A tyrosine stands in the middle of a largely helical surface on the CdiI immunity protein domain-containing protein from Nocardiopsaceae, with small nonpolar patches beside it and mostly acidic residues around the rim. That surface is the target site for an 83-residue minibinder.

Target sequence: MDRDFREEFSHLTYFVEAYLHQDWGIEGGSIEEVMRSKRELAPVVPGIRSDAEKLLAESLSERALEDIFENTWGSGYEPGDATDGSWADALREIIDASLSVESTENT

Starting binder: PSEEELQVRYRAEIEQLLAEVFSLAEQVELDLRDAVIVFEAKEIEERVQNEDLEAIRLRAIVYALQAQKRHFQDKVERKKAAQ

A model of the two together, with the target as the first chain:
Amino acid sequence: MDRDFREEFSHLTYFVEAYLHQDWGIEGGSIEEVMRSKRELAPVVPGIRSDAEKLLAESLSERALEDIFENTWGSGYEPGDATDGSWADALREIIDASLSVESTENT
Amino acid sequence: PSEEELQVRYRAEIEQLLAEVFSLAEQVELDLRDAVIVFEAKEIEERVQNEDLEAIRLRAIVYALQAQKRHFQDKVERKKAAQ
């Protein structure tokens, strides 16, 4: 296979695996809360945002996105907890949280 | 299993994962992101040694360390494939 998914989306992959795991609720009540609670993530948040933007732009089906989150990443996050229930919206939430964190870091 | 049994199990797993993460990180050149991950692992090591942590918190740590291990395993494998 010519495509190395884990390398291509490496910042997003690590973030989801490490922090949006099966018990992610212990890490925070929203993706933004999780990002802000982990101060060491601040230098890599722009990479997380960029990876999420790139993946969203691929316009993958909801089934493909679900497979990535649940099977490739083993995520416990579910879009319906804090969004209107789509995996594309989960990526948008990651992007929005990243922008909010990046904005705070610049002030 | 009891809370105490889970803590023992997770602490043993954490010790093994930390050793693996540090060993893998030594095999690659660390960029900024890698240095952040190694710093995170060192903070985890200190917390686990010095804090009385509940099993659910230790399990969350296991998840984070597994992600760190996979990250560095991927880098090692890519380095070997480039040789």

The starting design, which serves as the first lead, lays its second and third helices across the tyrosine, the target's Tyr14. Each chain has a Glu40, and the two lie close together. All structures and binding effects described here come from computation, not from experiments at the bench.

The first variant has threonine in place of Arg70, on the binder's third helix, and is predicted to impair binding. The arginine forms a salt bridge with the target's Glu17 and lies against Arg6, despite their shared charge. Short, neutral threonine hardly reaches either, so the bridge probably outweighs the repulsion. Arg70 stays.

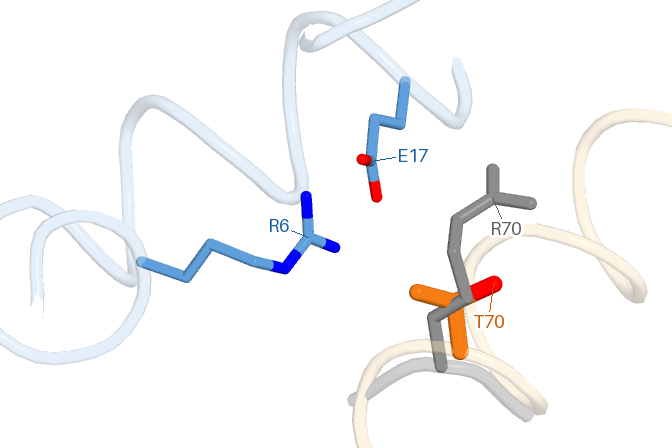
Threonine in place of Arg70 near the target's Arg6 and Glu17, with the old side chain gray, the new one orange and target residues blue. Only one of the repeated predictions is pictured each time, with dashes for its possible hydrogen bonds; the text goes by what most predictions agree on, which may be fewer bonds.

With valine in place of Ala64, on the same helix, predicted affinity increases. Alanine only grazes the target's Ala18, whereas valine settles against both Ala18 and Tyr19, apparently filling a small nonpolar gap. Nearby contacts shift too, with the binder's Tyr63 leaving the target's Gln22 and hydrogen bonding to Asp23. This variant becomes the current lead.

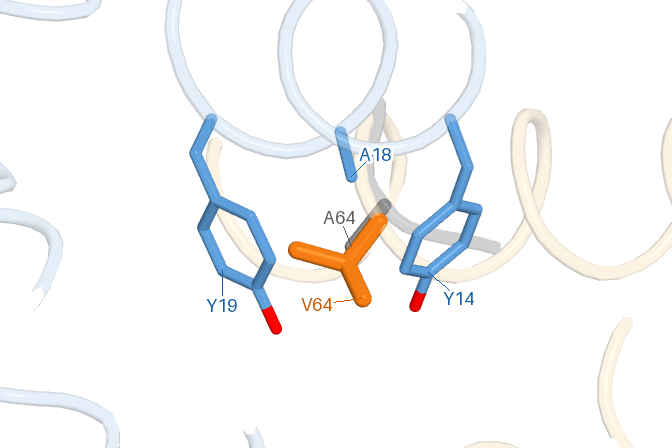
Valine in place of Ala64, with the target's Tyr14, Ala18 and Tyr19.

Glutamate in place of Asp74, farther along the third helix, leaves predicted binding about the same. Either acid forms a salt bridge with the target's Arg6. The longer one also rests against it, to no evident benefit, and is not adopted.

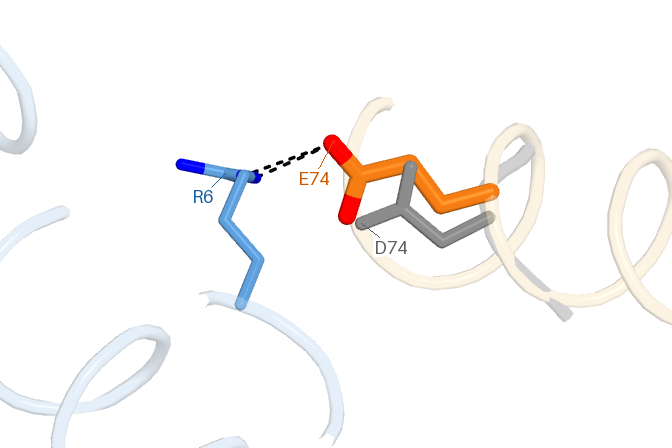
Glutamate in place of Asp74 beside the target's Arg6.

Serine in place of Ala60, also on the third helix, draws level in the prediction. It keeps alanine's contact with the target's Ile26 and adds hydrogen bonds to His21 and Glu27, while the binder's Tyr63 loses its bond to Asp23. New hydrogen bonds may only repay the cost of displacing water. Ala60 remains.

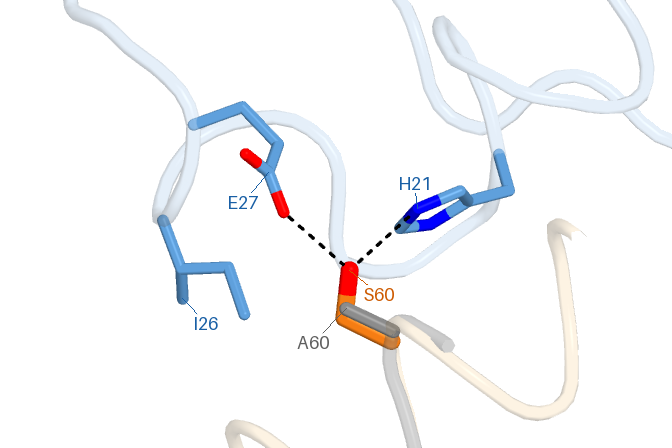
Serine in place of Ala60 among the target's His21, Ile26 and Glu27.

On the binder's second helix, leucine in place of Glu40 is expected to give a much weaker binder. The glutamate hydrogen bonds to the target's Tyr14 and Tyr19, which leucine's side chain cannot do, and the variant cannot be placed reliably on the target. Those bonds seem to anchor the interface, even with the target's own Glu40 close by. The glutamate stays.

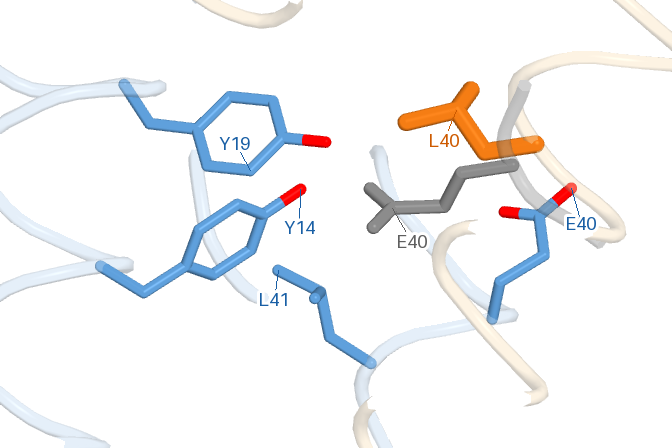
Leucine in place of the binder's Glu40, laid onto the earlier design's pose, with the target's Tyr14, Tyr19, Glu40 and Leu41.

Leucine in place of Arg33, on the same helix, outperforms the current lead in silico. Arginine's hydrogen bonds to the target's Ser10 and His11 give way to close contact with Ser10, His11 and Val44. The binder's Leu32 also gains contact with the target's Pro43 and Val44, and its Val36 with Leu41. A compact hydrophobic side chain plausibly lets the helix sit more snugly on this nonpolar patch. Leu33 is carried forward with Val64.

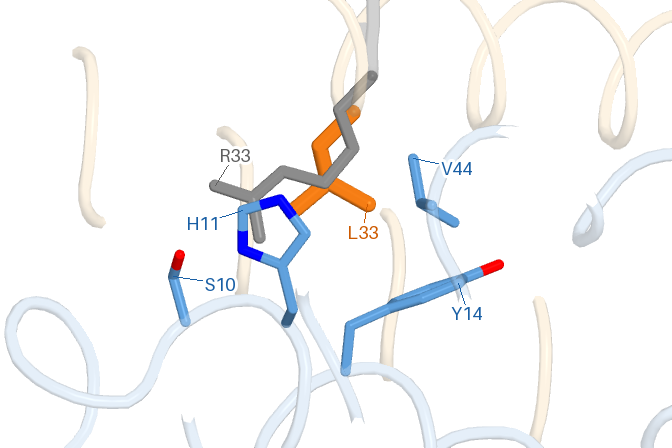
Leucine in place of Arg33, with the target's Ser10, His11, Tyr14 and Val44.

The next variant has tyrosine in place of both Val36 on the second helix and Ala67 on the third, and predicted affinity decreases sharply. Of valine's target partners, Leu41, Pro43 and Val44, Tyr36 keeps only Val44. Tyr67 retains alanine's contacts with the target's Tyr14 and Glu17 but loses Ala18, and the binder's Leu32 and Val64 shed contacts too. The rings may prop the helices away from the surface, though neither can be blamed individually. Both are dropped.

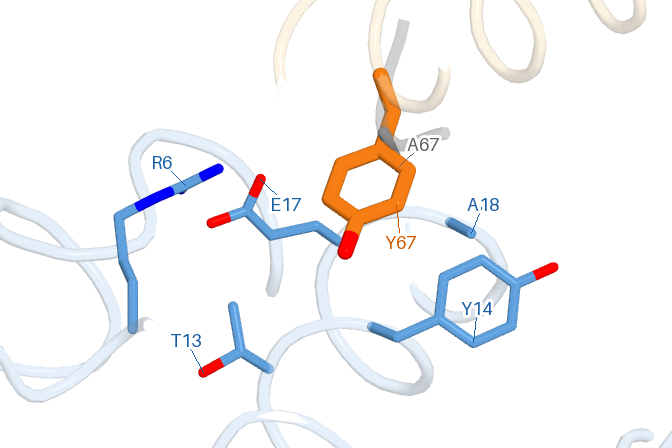
Tyrosine in place of Ala67, with the target's Arg6, Thr13, Tyr14, Glu17 and Ala18.

A variant with proline in place of Val36 and aspartate in place of the binder's Glu40 comes out far behind in the prediction. Proline, which tends to distort helices, holds only Pro43 of the target's nonpolar patch, and the binder's Leu32 loses that patch altogether. The shorter acid finds a salt bridge to the target's Lys38 but no longer bonds to Tyr14 or Tyr19. Either replacement could be responsible, and neither is kept.

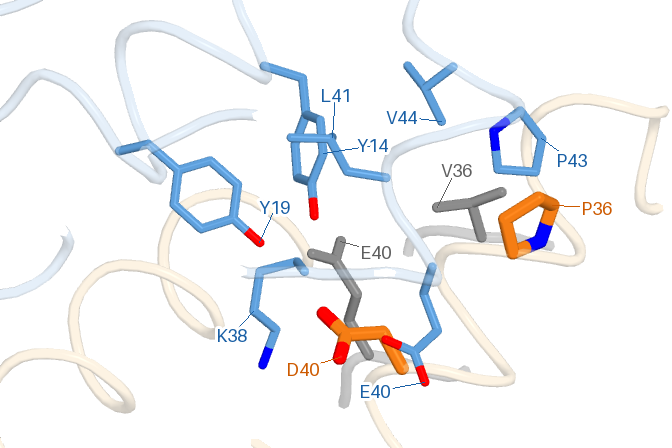
Proline in place of Val36 and aspartate in place of the binder's Glu40, with the target's Tyr14, Tyr19, Lys38, Glu40, Leu41, Pro43 and Val44.

Glutamate in place of Asp74, now alongside Leu33, makes no appreciable difference to predicted affinity. As before, it preserves the salt bridge to the target's Arg6 and adds some contact with that side chain. The current lead keeps aspartate.

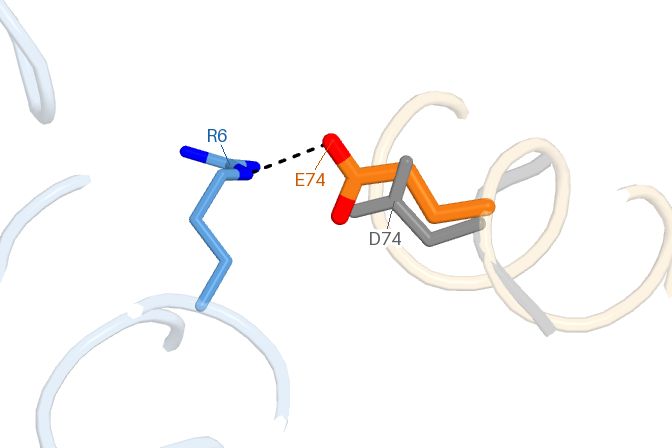
Glutamate in place of Asp74, facing the target's Arg6.

Phenylalanine in place of Leu32 on the second helix, together with alanine in place of Val64, performs about like the current lead in silico. The ring covers the target's Pro43 and Val44 as leucine does. Alanine only brushes the target's Ala18 and Tyr19, and the binder's Val36 loses Leu41 and Pro43. Given valine's earlier gain, phenylalanine may be offsetting a loss, but the contacts do not show how. Neither replacement is retained.

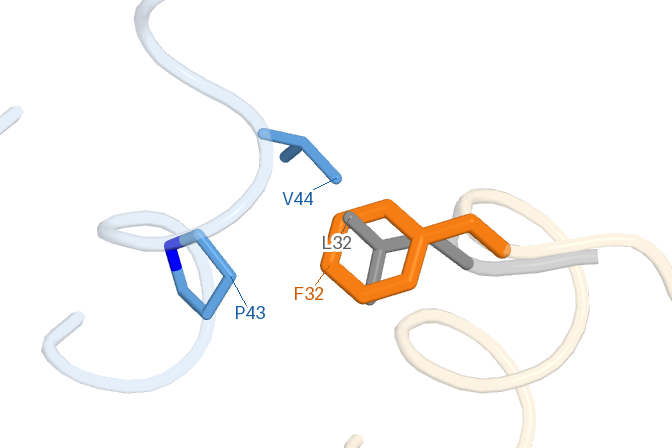
Phenylalanine in place of Leu32 over the target's Pro43 and Val44.

Lysine in place of Val36, with asparagine in place of Tyr63 on the third helix, is predicted to impair binding severely. No trustworthy arrangement of the complex emerges. Lysine would bring a charge to valine's nonpolar patch, and asparagine removes the ring that lies against the target's His21 and Asp23. This variant cannot separate the two effects and is set aside.

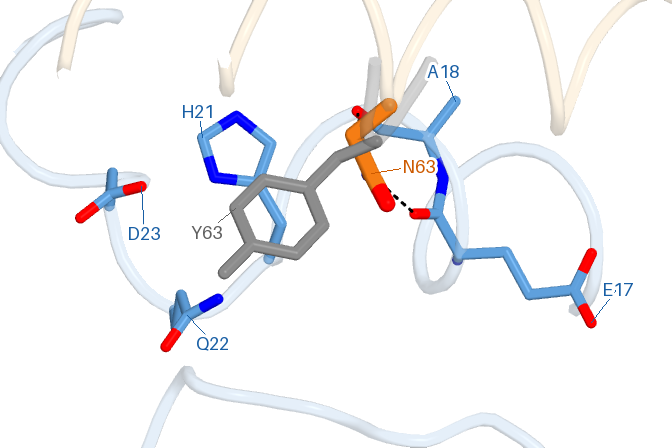
Asparagine in place of Tyr63, with the target's Glu17, Ala18, His21, Gln22 and Asp23.

With tyrosine in place of Arg59, on the third helix, predicted affinity decreases steeply. Arginine forms a salt bridge with Asp23 in a target loop, while the tyrosine variant has no dependable docking position. Lost charge, an awkward ring or both could explain this. Arg59 stays.

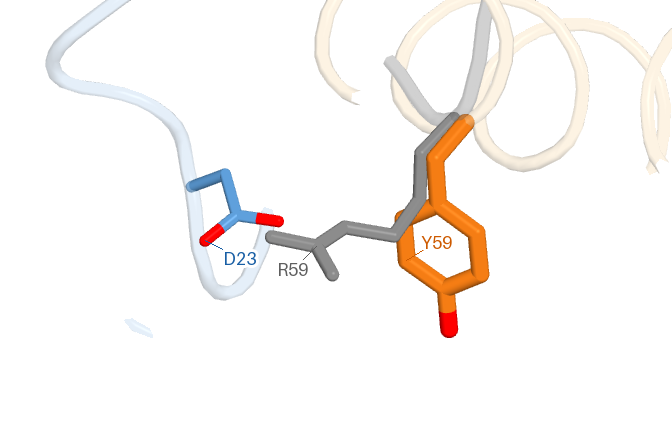
Tyrosine in place of Arg59, laid onto the earlier design's pose near the target's Asp23.

Valine in place of Ala67 underperforms in silico. It touches the same target residues as alanine, Tyr14, Glu17 and Ala18, so the contacts alone do not explain the decline. Perhaps the branched side chain crowds a tight spot or suits the helix less well. Alanine is retained.

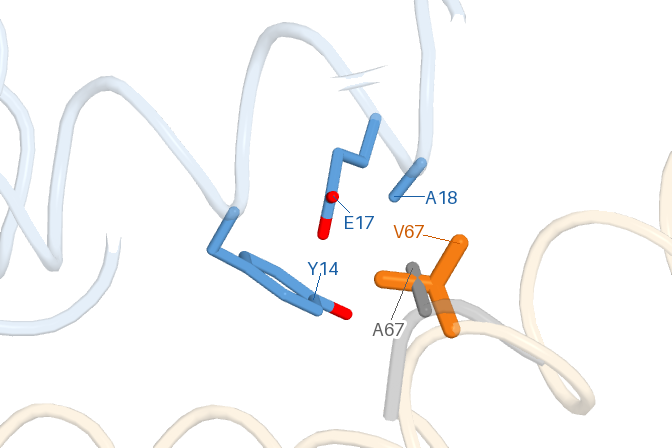
Valine in place of Ala67 against the target's Tyr14, Glu17 and Ala18.

Asparagine in place of both Glu43, on the second helix, and Tyr63 leaves predicted affinity essentially unchanged. Asn43 turns a like-charge encounter with the target's Glu40 into a hydrogen bond. Asn63 keeps the target's His21 but loses Asp23, and the binder's Arg57 loses its salt bridge to Glu27. Gains and losses may cancel, but tolerance of Asn63 here casts suspicion on Lys36 in the earlier pair. The current lead stands.

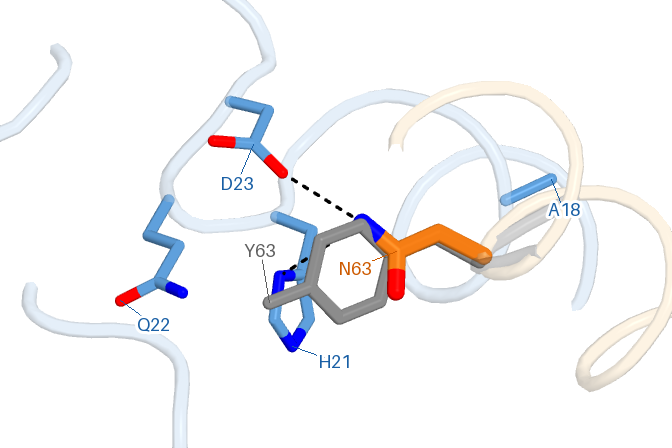
Asparagine in place of Tyr63, with the target's Ala18, His21, Gln22 and Asp23.

Leucine in place of Glu45 on the second helix, combined with glutamate in place of Asp74, is predicted to improve binding. Neither residue at position 45 makes steady contact with the target. Glu74 again bridges to the target's Arg6, while the binder's Arg57 loses its bridge to Glu27. Since Glu74 alone is neutral, the gain presumably needs Leu45, perhaps through helix stability or less negative charge near an acidic target; the contacts do not account for it. Both replacements enter the current lead.

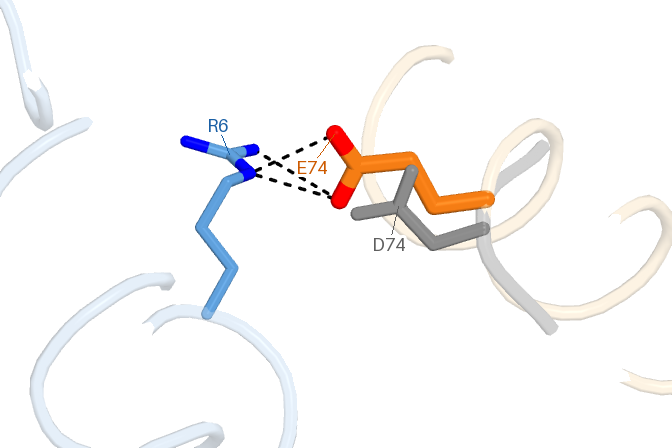
Glutamate in place of Asp74, with the target's Arg6.

Glutamine in place of Arg59 ties with the current lead in the prediction. The salt bridge to the target's Asp23 becomes a hydrogen bond. Positive charge therefore looks dispensable, and tyrosine's trouble more likely lies in its bulk or rigidity. Arginine remains.

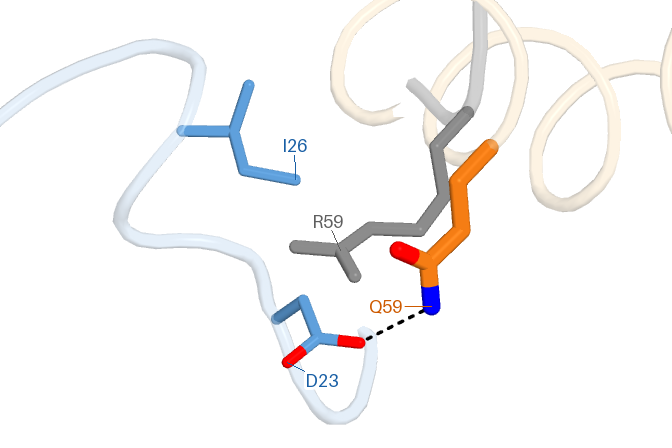
Glutamine in place of Arg59 near the target's Asp23 and Ile26.

A variant with tyrosine in place of both Ala60 and Arg78, on the third helix, is expected to be a far weaker binder. Where alanine skims the target's Ile26 and Glu27, Tyr60 presses against Tyr19, His21, Asp23 and Lys38. The binder's Arg57 trades its hydrogen bond to the target's Ile26 backbone for a bridge to Glu27. Tyr78 has no steady partner, forfeiting arginine's salt bridge to the target's Asp4 and contact with Glu7. Crowding, the lost bridge or both may be responsible, and neither replacement is kept.

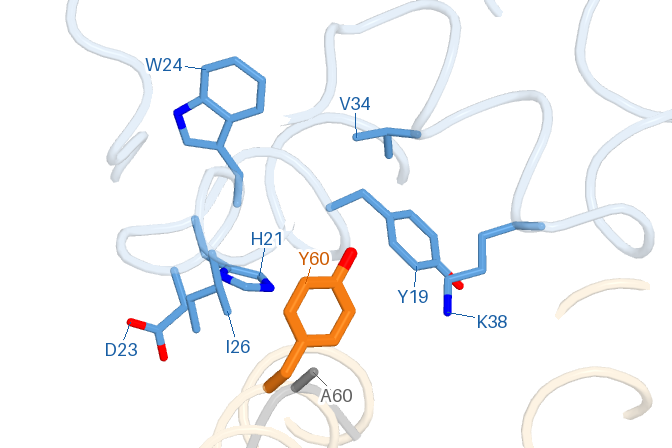
Tyrosine in place of Ala60, with the target's Tyr19, His21, Asp23, Trp24, Ile26, Val34 and Lys38.

The best design overall carries Leu33, Leu45, Val64 and Glu74. It comes out far ahead of the starting design in the prediction, and its interface is modelled with confidence.

Final binder: PSEEELQVRYRAEIEQLLAEVFSLAEQVELDLLDAVIVFEAKEILERVQNEDLEAIRLRAIVYVLQAQKRHFQEKVERKKAAQ

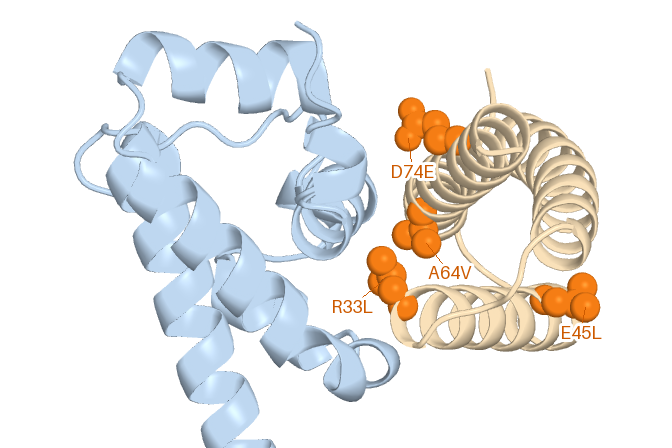
The final complex, with the target pale blue, the binder pale orange and side chains that differ from the start as orange spheres.

At the center of this site, the predictions favor glutamate at binder position 40, long enough to hydrogen bond to the target's Tyr14 and Tyr19. Around it they favor closely fitted nonpolar side chains: leucine at 33, valine at 36 and leucine or phenylalanine at 32 for the target's Leu41, Pro43 and Val44 patch, valine at 64 against Tyr19, and just alanine at 67.

At the rim, the preferred binder offers arginine at 70 to the target's Glu17, either acid at 74 to Arg6, and a flexible polar side chain at 59 to Asp23. It also keeps Arg78 opposite the target's Asp4, and has Leu45 away from the interface, though neither is tested alone. The predictions argue against losing the central glutamate, putting threonine at 70, enlarging Ala67 or placing tyrosine at 59. More tentatively, since these come in pairs, they disfavor a large residue at 60 and a bulky, charged or helix-breaking one at 36.